Substitutions in an antibody Fv directed at a bacterial CHC2-type zinc finger protein

The surface covered by this antibody Fv lay on a bacterial zinc finger CHC2-type domain-containing protein. It comprised short strands bearing basic, aliphatic and aromatic side chains, together with neighbouring loops that presented a histidine, a phenylalanine and several polar residues. Nothing was assayed: all structures and effects on binding were model predictions.

Target: MSLYFPAVWLDELRERADIIQVISAYVSLKKRGSKYVGLCPFHNEKTASFTVDADKQLYYCFGCKAGGSVIQFVMDIERMDFQEATKYLAEQFNIPLPKAQTPHPDELKRKSK

Starting design: VH: QVQLQQSGAELVKPGASVKLSCKASGYLSERYYLYWVKQRPGQGLEWIGEINPLKGNANFNEKFKSKATLTVDKSSSTAYMQLSSLTSEDSAVYYCTRIGATDYWGQGTLVTVSA VL: DIQMTQSPASLSVSVGETVTITCRASENIDFVLAWYQQKQGKSPQLLVYAADILADGVPSRFSGSGSGTQYSLKINSLQSEDFGSYYCQHVSRYTDTFGGGTKLEIK

The predicted pose of the binder on its target:
Amino acid sequence: MSLYFPAVWLDELRERADIIQVISAYVSLKKRGSKYVGLCPFHNEKTASFTVDADKQLYYCFGCKAGGSVIQFVMDIERMDFQEATKYLAEQFNIPLPKAQTPHPDELKRKSK
Amino acid sequence: QVQLQQSGAELVKPGASVKLSCKASGYLSERYYLYWVKQRPGQGLEWIGEINPLKGNANFNEKFKSKATLTVDKSSSTAYMQLSSLTSEDSAVYYCTRIGATDYWGQGTLVTVSA
Amino acid sequence: DIQMTQSPASLSVSVGETVTITCRASENIDFVLAWYQQKQGKSPQLLVYAADILADGVPSRFSGSGSGTQYSLKINSLQSEDFGSYYCQHVSRYTDTFGGGTKLEIK
């Protein structure tokens, strides 16, 4: 029953679901240098070590090592699997889900990696 | 405020084992990893491994997997590193550290392996 | 594993000079890089994290830059207290790697 997400469609999702916009719902971010920083939502800390790069659309916490793309952030913060987090973001950004279809063998190899 | 206090210097013979300690005055129940770092005299820093003080899980540099064992005593907020089968190559200062936007380092423990 | 190649290994410089130290990663590390200073006989101290964010209390004469596989630490107008060794570090979820270090010595 899992949806197949083509690589091109996932690239579109990551482009449309701006990581700063998504993370700002959970973390108060302030700009520092070329990055945004805030208190990590995944562990207790008093010194902001949660870092978001808007250009690369990636986050990383230098305290607890949590990191990844916007999809990974939603997976961790909402306790969703990849399918659930991807659907959640598509809904939030009004992106139509791809039609159900059999995954291409190359896509399966990339995803499983 | 976190402080990392390491055990005192060790003078040991080749083939022996040594157990170094790193006591955190403060909080170890967060998901901050504790790192162990080796520095031989006049040399650079080498990562040995890390341990999550809450869960007790550890990751190691492949070079040190058979040399070092990492453990934590949660009740005393103390992390331990045991080094086994010591040779002269193990003579070094060993640091424990908690990294982040604000880092904390122990003062280092000198281990001297001498016949 | 990711290799971190740091250069130069040592420098003899005078107070007031500008110094640049470089660190090259064997693959893209996406700003997950820190710089440390270690003075003789002391523990290391964080200078820069996330490639270009100064740690609290670090003088503004220090700056970090870079992306992808190439990163730099710059010290403008070197001060006498800046002599010592400098290390870059990449920290991944399961591994950690230091560069070989750069020793700054007074000329």

Binder residues are marked HC (heavy chain) or LC (light chain), and unmarked residues belong to the target. Numbering is sequential along each chain. Each trial was made from, and compared with, the best design up to that point, called the template.

Trial 1 combined HC G100N in CDR-H3 with the framework substitution LC Y49K. The glycine had grazed F62 and G63, and the tyrosine had packed against F62. The variant was expected to be a far weaker binder and was discarded. It could not be placed reliably on the target. Crowding F62, or replacing its aromatic partner with a charge, may have been responsible.

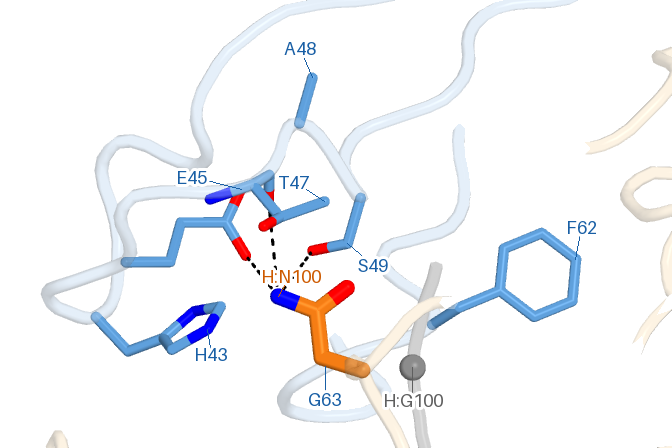
HC G100N near F62 and G63, with the old side chain gray, the new one orange and target residues blue, as in all close-ups. Only one of the repeated predictions is pictured each time, with dashes for its possible hydrogen bonds; only those that persist from model to model count as bonds in the text.

Trial 2 made LC R93T in CDR-L3, where arginine had lightly touched K65, A66 and G67. Affinity was expected to stay about the same, and the template was kept. The threonine's backbone hydrogen-bonded to K65. Elsewhere, F62 exchanged packing partners, HC T102 hydrogen-bonded to T47 and LC D56 lost its salt bridge to R32, so gains and losses may have cancelled.

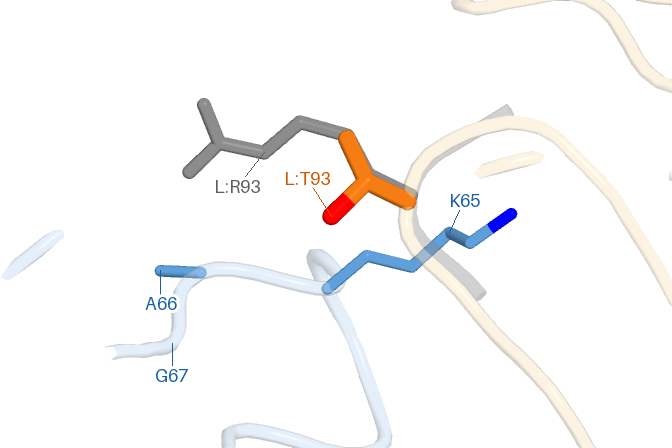
LC R93T beside K65, A66 and G67.

Trial 3 introduced LC S92D at a CDR-L3 serine whose backbone had hydrogen-bonded to K65. The substitution was expected neither to enhance nor to reduce affinity and was not adopted. Aspartate only brushed Y60 and K65, and LC V91 stopped packing against K65, suggesting that these contacts were dispensable.

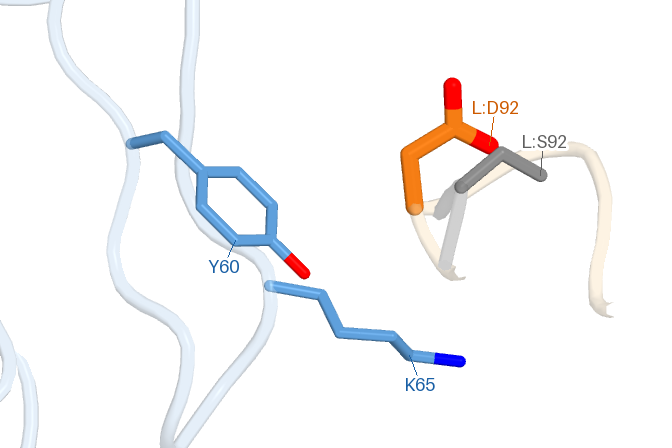
LC S92D beside Y60 and K65.

Trial 4 paired HC Y32E in CDR-H1 with LC V32L in CDR-L1. The tyrosine had rested against H43, E45 and G63 and hydrogen-bonded to E45, while the valine had contacted Y60 and F62. This variant was expected to be a stronger binder and became the template. Glutamate kept the packing with H43, and leucine that with Y60. HC S29 now met H43, LC F31 reached F62, and LC V91 packed against Y60, giving up its hydrogen bond there and its contact with K65. A better fit around the target's aromatic rings was one possible cause, although neither substitution was tested alone.

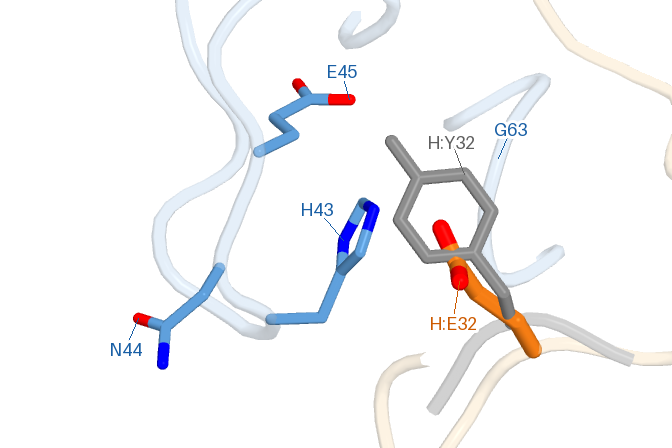
HC Y32E with H43, N44, E45 and G63.

Trial 5 combined LC I53D in CDR-L2 with LC R93D. The isoleucine had lain against R32 and K35, whereas the arginine had only skimmed Y60 and K65. The pair was expected to reduce affinity greatly and was rejected. No dependable bound structure emerged. Aspartate may have been unable to replace nonpolar packing along the stems of R32 and K35, despite its complementary charge, but harm from LC R93D could not be excluded.

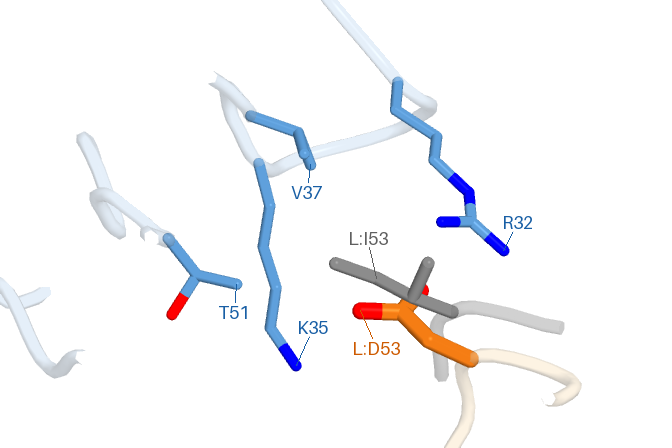
LC I53D with R32, K35, V37 and T51.

Trial 6 made HC R31G in CDR-H1. The arginine had packed against F42 and H43 and hydrogen-bonded to the F42 backbone. The substitution was expected to enhance affinity and was carried into the template. Glycine made only faint contact with H43, G63 and C64, but its neighbours rearranged. HC Y27 shifted its packing from N44 to K46, HC S29 traded contact with H43 for a hydrogen bond to the N44 backbone, and HC E32 reached G63. A small, flexible residue probably let the loop settle more favourably against the target.

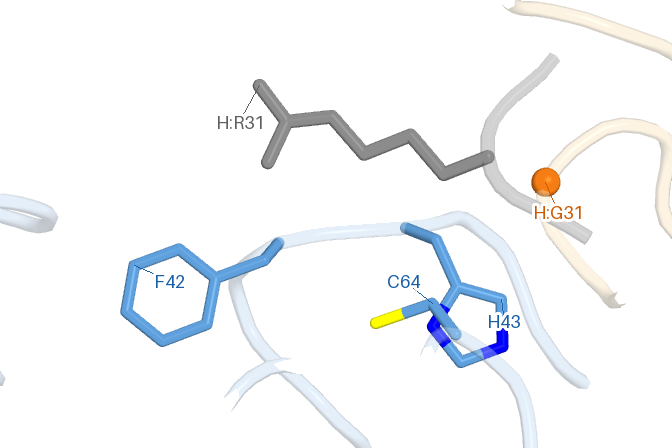
HC R31G with F42, H43 and C64.

Trial 7 tested LC S92Y, where the serine backbone had hydrogen-bonded to Y60 and K65. Expected affinity hardly moved, so serine stayed. Tyrosine found no lasting contact, but the LC V91 backbone took up a hydrogen bond to Y60, perhaps compensating.

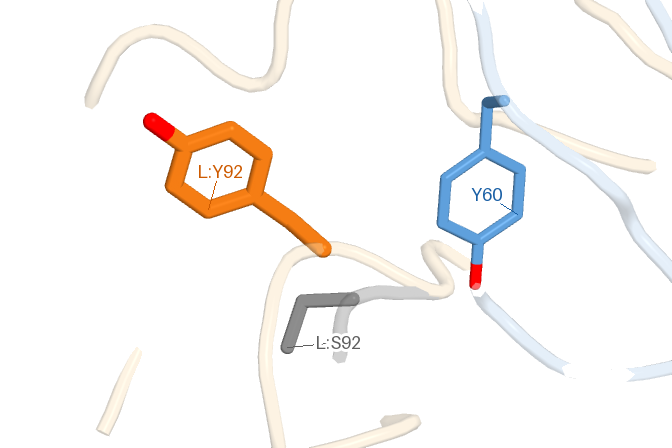
LC S92Y near Y60.

Trial 8 made LC R93K, replacing an arginine loosely touching Y60, K65, A66 and G67. The variant was expected to be a comparable binder, and the template stood. Lysine kept the charge and grazed Y60 and K65, consistent with a peripheral role.

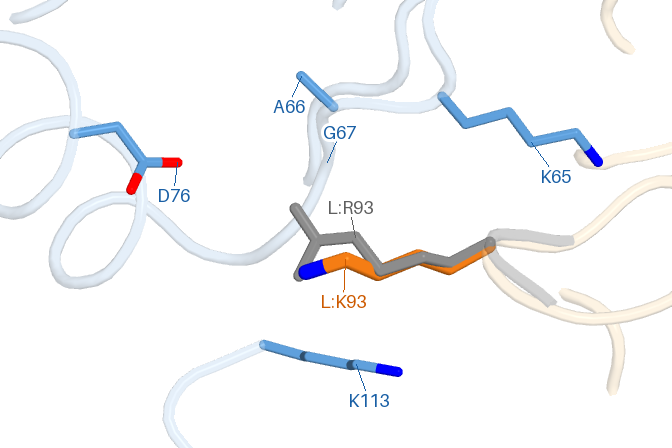
LC R93K with K65, A66, G67, D76 and K113.

Trial 9 combined HC Y33N and HC Y35D in CDR-H1. Both tyrosines had packed against K65, and HC Y33 had also contacted C64 and shared a main-chain hydrogen bond with G63. The result was expected to be a weaker binder and was set aside. Asparagine preserved the main-chain bond and aspartate formed a salt bridge with K65, but the ring packing disappeared, as did the LC L54 backbone bond to R32. The added charge pair apparently could not make up for losing the aromatic surroundings of K65.

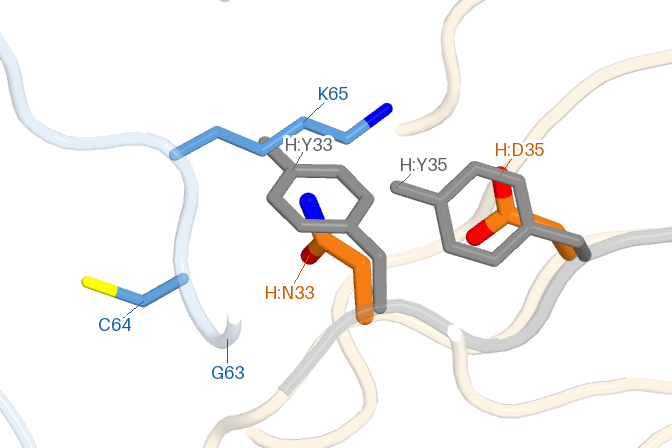
HC Y33N and HC Y35D with G63, C64 and K65.

Trial 10 paired HC Y33W, at the tyrosine against C64 and K65, with LC V91D, at a CDR-L3 valine against Y60 and F62. Little change in affinity was expected, and neither was retained. Tryptophan kept the tyrosine's contacts and added a hydrogen bond to the C64 backbone. Aspartate hydrogen-bonded to Y60 and formed a salt bridge with K65 while LC D96 lost its own, so one acid may simply have displaced another.

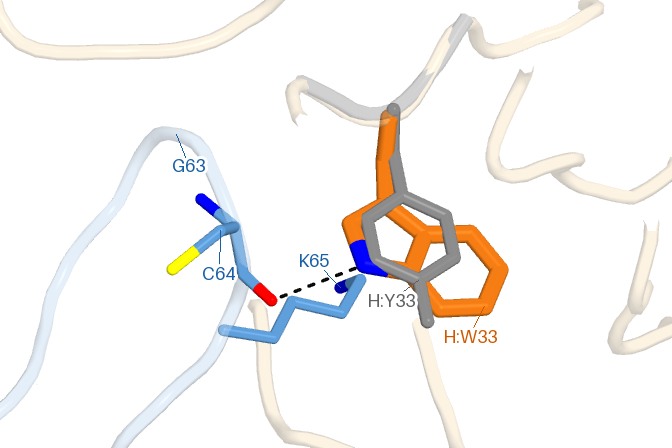
HC Y33W with G63, C64 and K65.

Trial 11 introduced LC D30Y in CDR-L1, where aspartate had leaned on L58. It was expected to leave affinity essentially unchanged and was not kept. Tyrosine covered K56 as well as L58, but this contact was perhaps too exposed to matter.

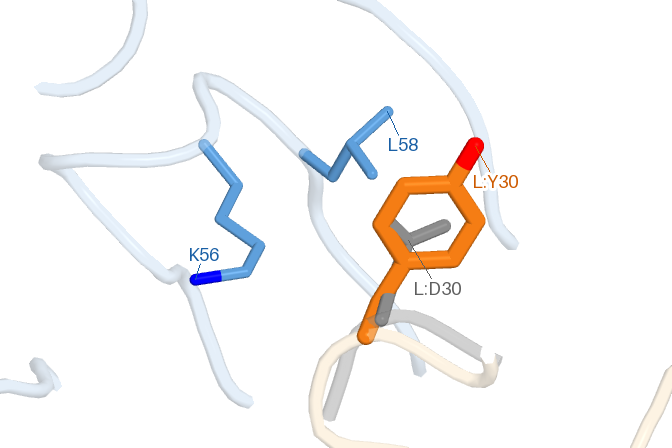
LC D30Y beside K56 and L58.

Trial 12 made HC T102V in CDR-H3, at a threonine just touching T47. The variant was expected to bind about as strongly as the template, which remained in place. Valine packed more fully against T47, but exchanging a hydroxyl for a methyl group seemingly added little.

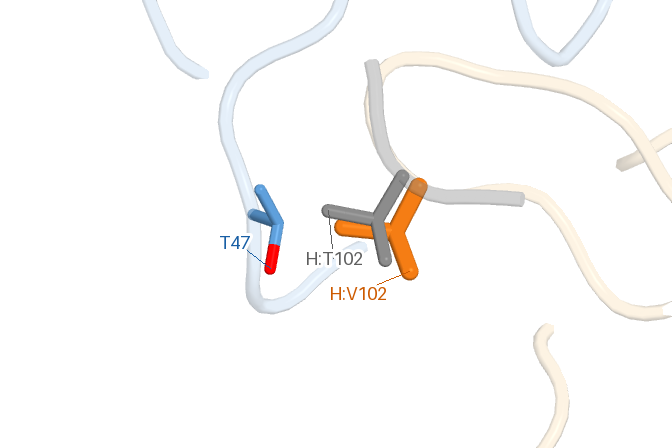
HC T102V beside T47.

Trial 13 tested LC T95K in CDR-L3, where threonine had brushed K65. No appreciable effect on affinity was expected, and threonine was retained. The lysine had no persistent target contact, which probably made its charge harmless.

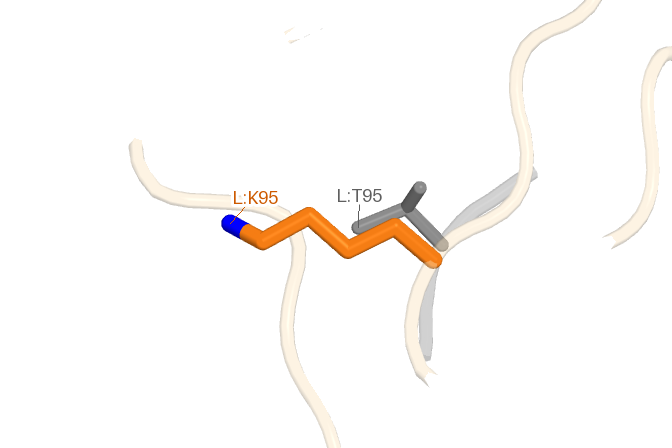
LC T95K, with no target residue near enough to be drawn.

Trial 14 made LC F31R in CDR-L1. The phenylalanine had nestled among K35, T51, D53, L58, Y59, Y60 and F62. The substitution was expected to reduce affinity sharply and was rejected. Arginine made only a hydrogen bond to S34, and LC D52 lost its salt bridge to K35. A flexible cation was probably a poor replacement for a nonpolar ring lying across the strands, particularly beside K35.

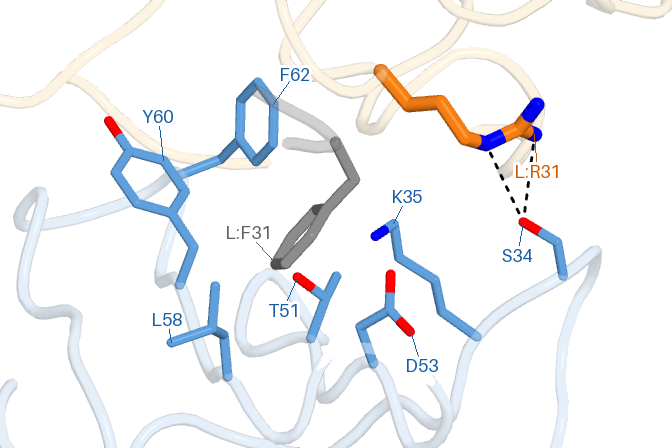
LC F31R with S34, K35, T51, D53, L58, Y60 and F62.

Trial 15 combined LC R93K with LC T95S. Both original residues had grazed K65, the arginine also reaching Y60, A66 and G67. Similar affinity was expected, and the template was unchanged. Lysine lightly touched Y60 and K65, and serine K65, as might be anticipated for conservative changes at the rim.

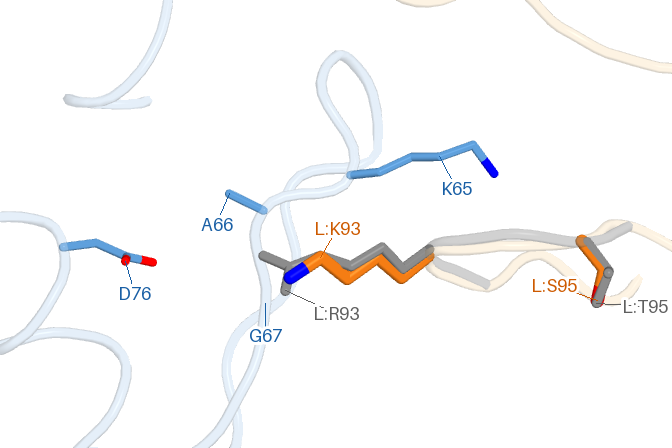
LC R93K and LC T95S with K65, A66, G67 and D76.

Trial 16 paired HC Y33W with HC I99M in CDR-H3. The tyrosine had engaged G63, C64 and K65, and the isoleucine had skimmed F62 and G63. The variant was expected to be neither a stronger nor a weaker binder and was not adopted. Tryptophan again added a bond to the C64 backbone, while methionine kept the same marginal contacts. Either aromatic residue seemed adequate at HC position 33.

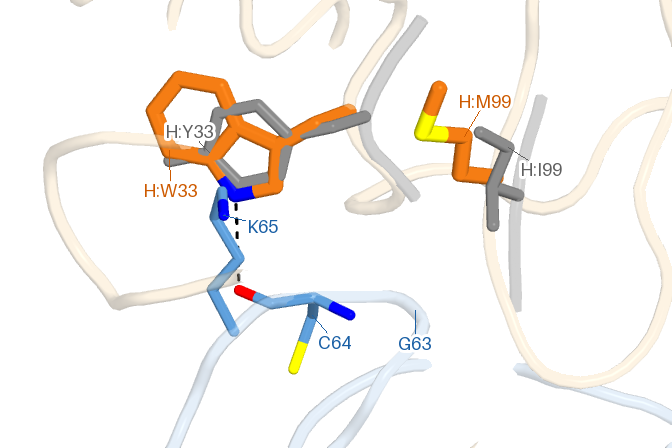
HC Y33W and HC I99M with G63, C64 and K65.

Trial 17 introduced HC N52K in CDR-H2, at a residue lacking any stable target contact. Affinity was expected to remain level, and asparagine stayed. Lysine also failed to engage the target. HC E32 lost its hydrogen bond to H43 and its packing with G63 but escaped the like charge of E45, possibly an even trade.

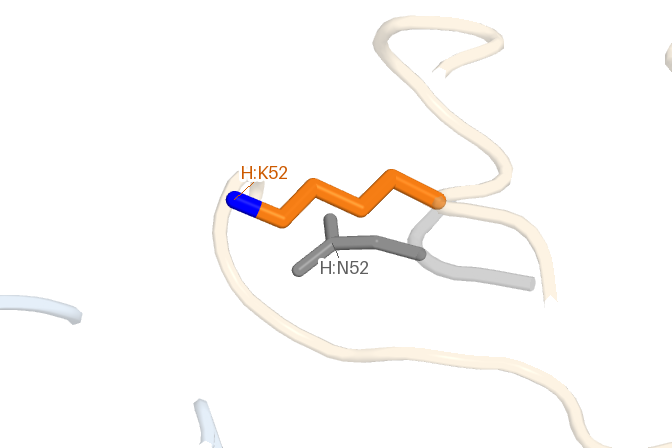
HC N52K, with no target residue near enough to be drawn.

Trial 18 combined HC E50D in CDR-H2 with LC I53Y. The glutamate had packed against K65 and formed a salt bridge with it, and the isoleucine had contacted R32 and K35. The pair was expected to have little effect on affinity and was not carried forward. Aspartate preserved both interactions with K65. Tyrosine kept the isoleucine's packing, reached V37 and hydrogen-bonded to the R32 backbone. New polar links joined LC Y49 to R32 and LC R93 to D76, but HC Y35 left K65 and LC D52 lost its bond to S34, which may have offset the gains.

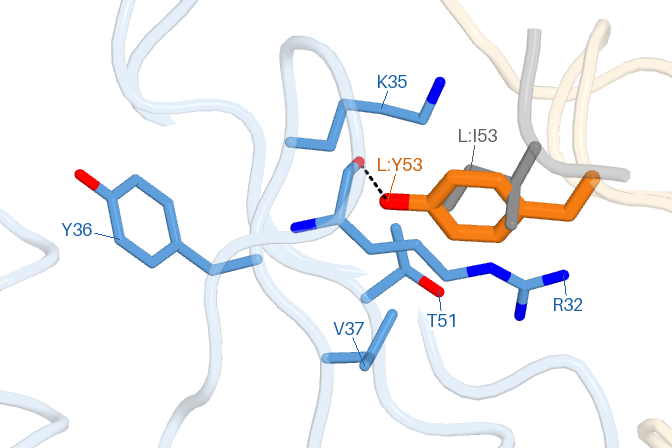
LC I53Y with R32, K35, Y36, V37 and T51.

The best design was the template established in trial 6, carrying HC R31G, HC Y32E and LC V32L. Its interface was modelled with confidence, and it was expected to be a far stronger binder than the starting Fv.

Final design: VH: QVQLQQSGAELVKPGASVKLSCKASGYLSEGEYLYWVKQRPGQGLEWIGEINPLKGNANFNEKFKSKATLTVDKSSSTAYMQLSSLTSEDSAVYYCTRIGATDYWGQGTLVTVSA VL: DIQMTQSPASLSVSVGETVTITCRASENIDFLLAWYQQKQGKSPQLLVYAADILADGVPSRFSGSGSGTQYSLKINSLQSEDFGSYYCQHVSRYTDTFGGGTKLEIK

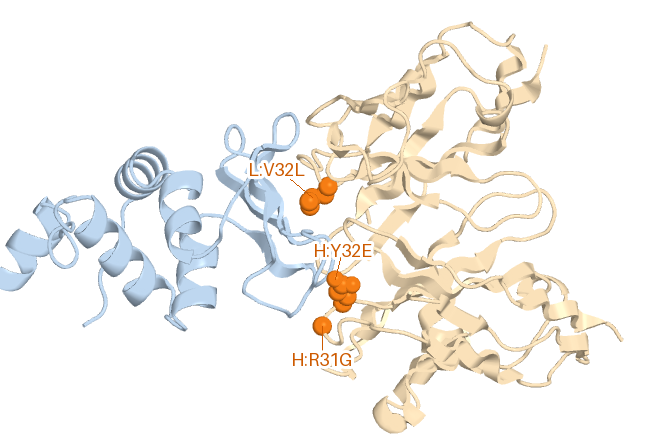
The final complex, with the target pale blue, the binder pale orange and the substitutions HC R31G, HC Y32E and LC V32L as orange spheres.

Overall, the predictions favoured aromatic and aliphatic packing across the target's strands and F62. A ring at LC F31 appeared central, supported by LC L32, LC V91 and LC Y49 around Y60 and F62. K65 was best served by aromatic residues at HC positions 33 and 35, together with acidic partners such as HC E50 and LC D96. R32 and K35 accepted isoleucine or tyrosine at LC position 53, with LC D52 supplying a countercharge. Facing the H43 loop, the predictions favoured glycine at HC position 31, while the benefit of HC E32 was seen only together with LC L32.

The predictions argued against arginine at LC position 31 and against three pairs whose members were never tested singly: HC G100N with LC Y49K, LC I53D with LC R93D, and HC Y33N with HC Y35D. Each of these variants replaced aromatic or aliphatic packing on the strands or F62 with a charged or polar group. Extra contacts at the rim, as at LC position 30 or HC position 102, were tolerated but brought no predicted gain in affinity.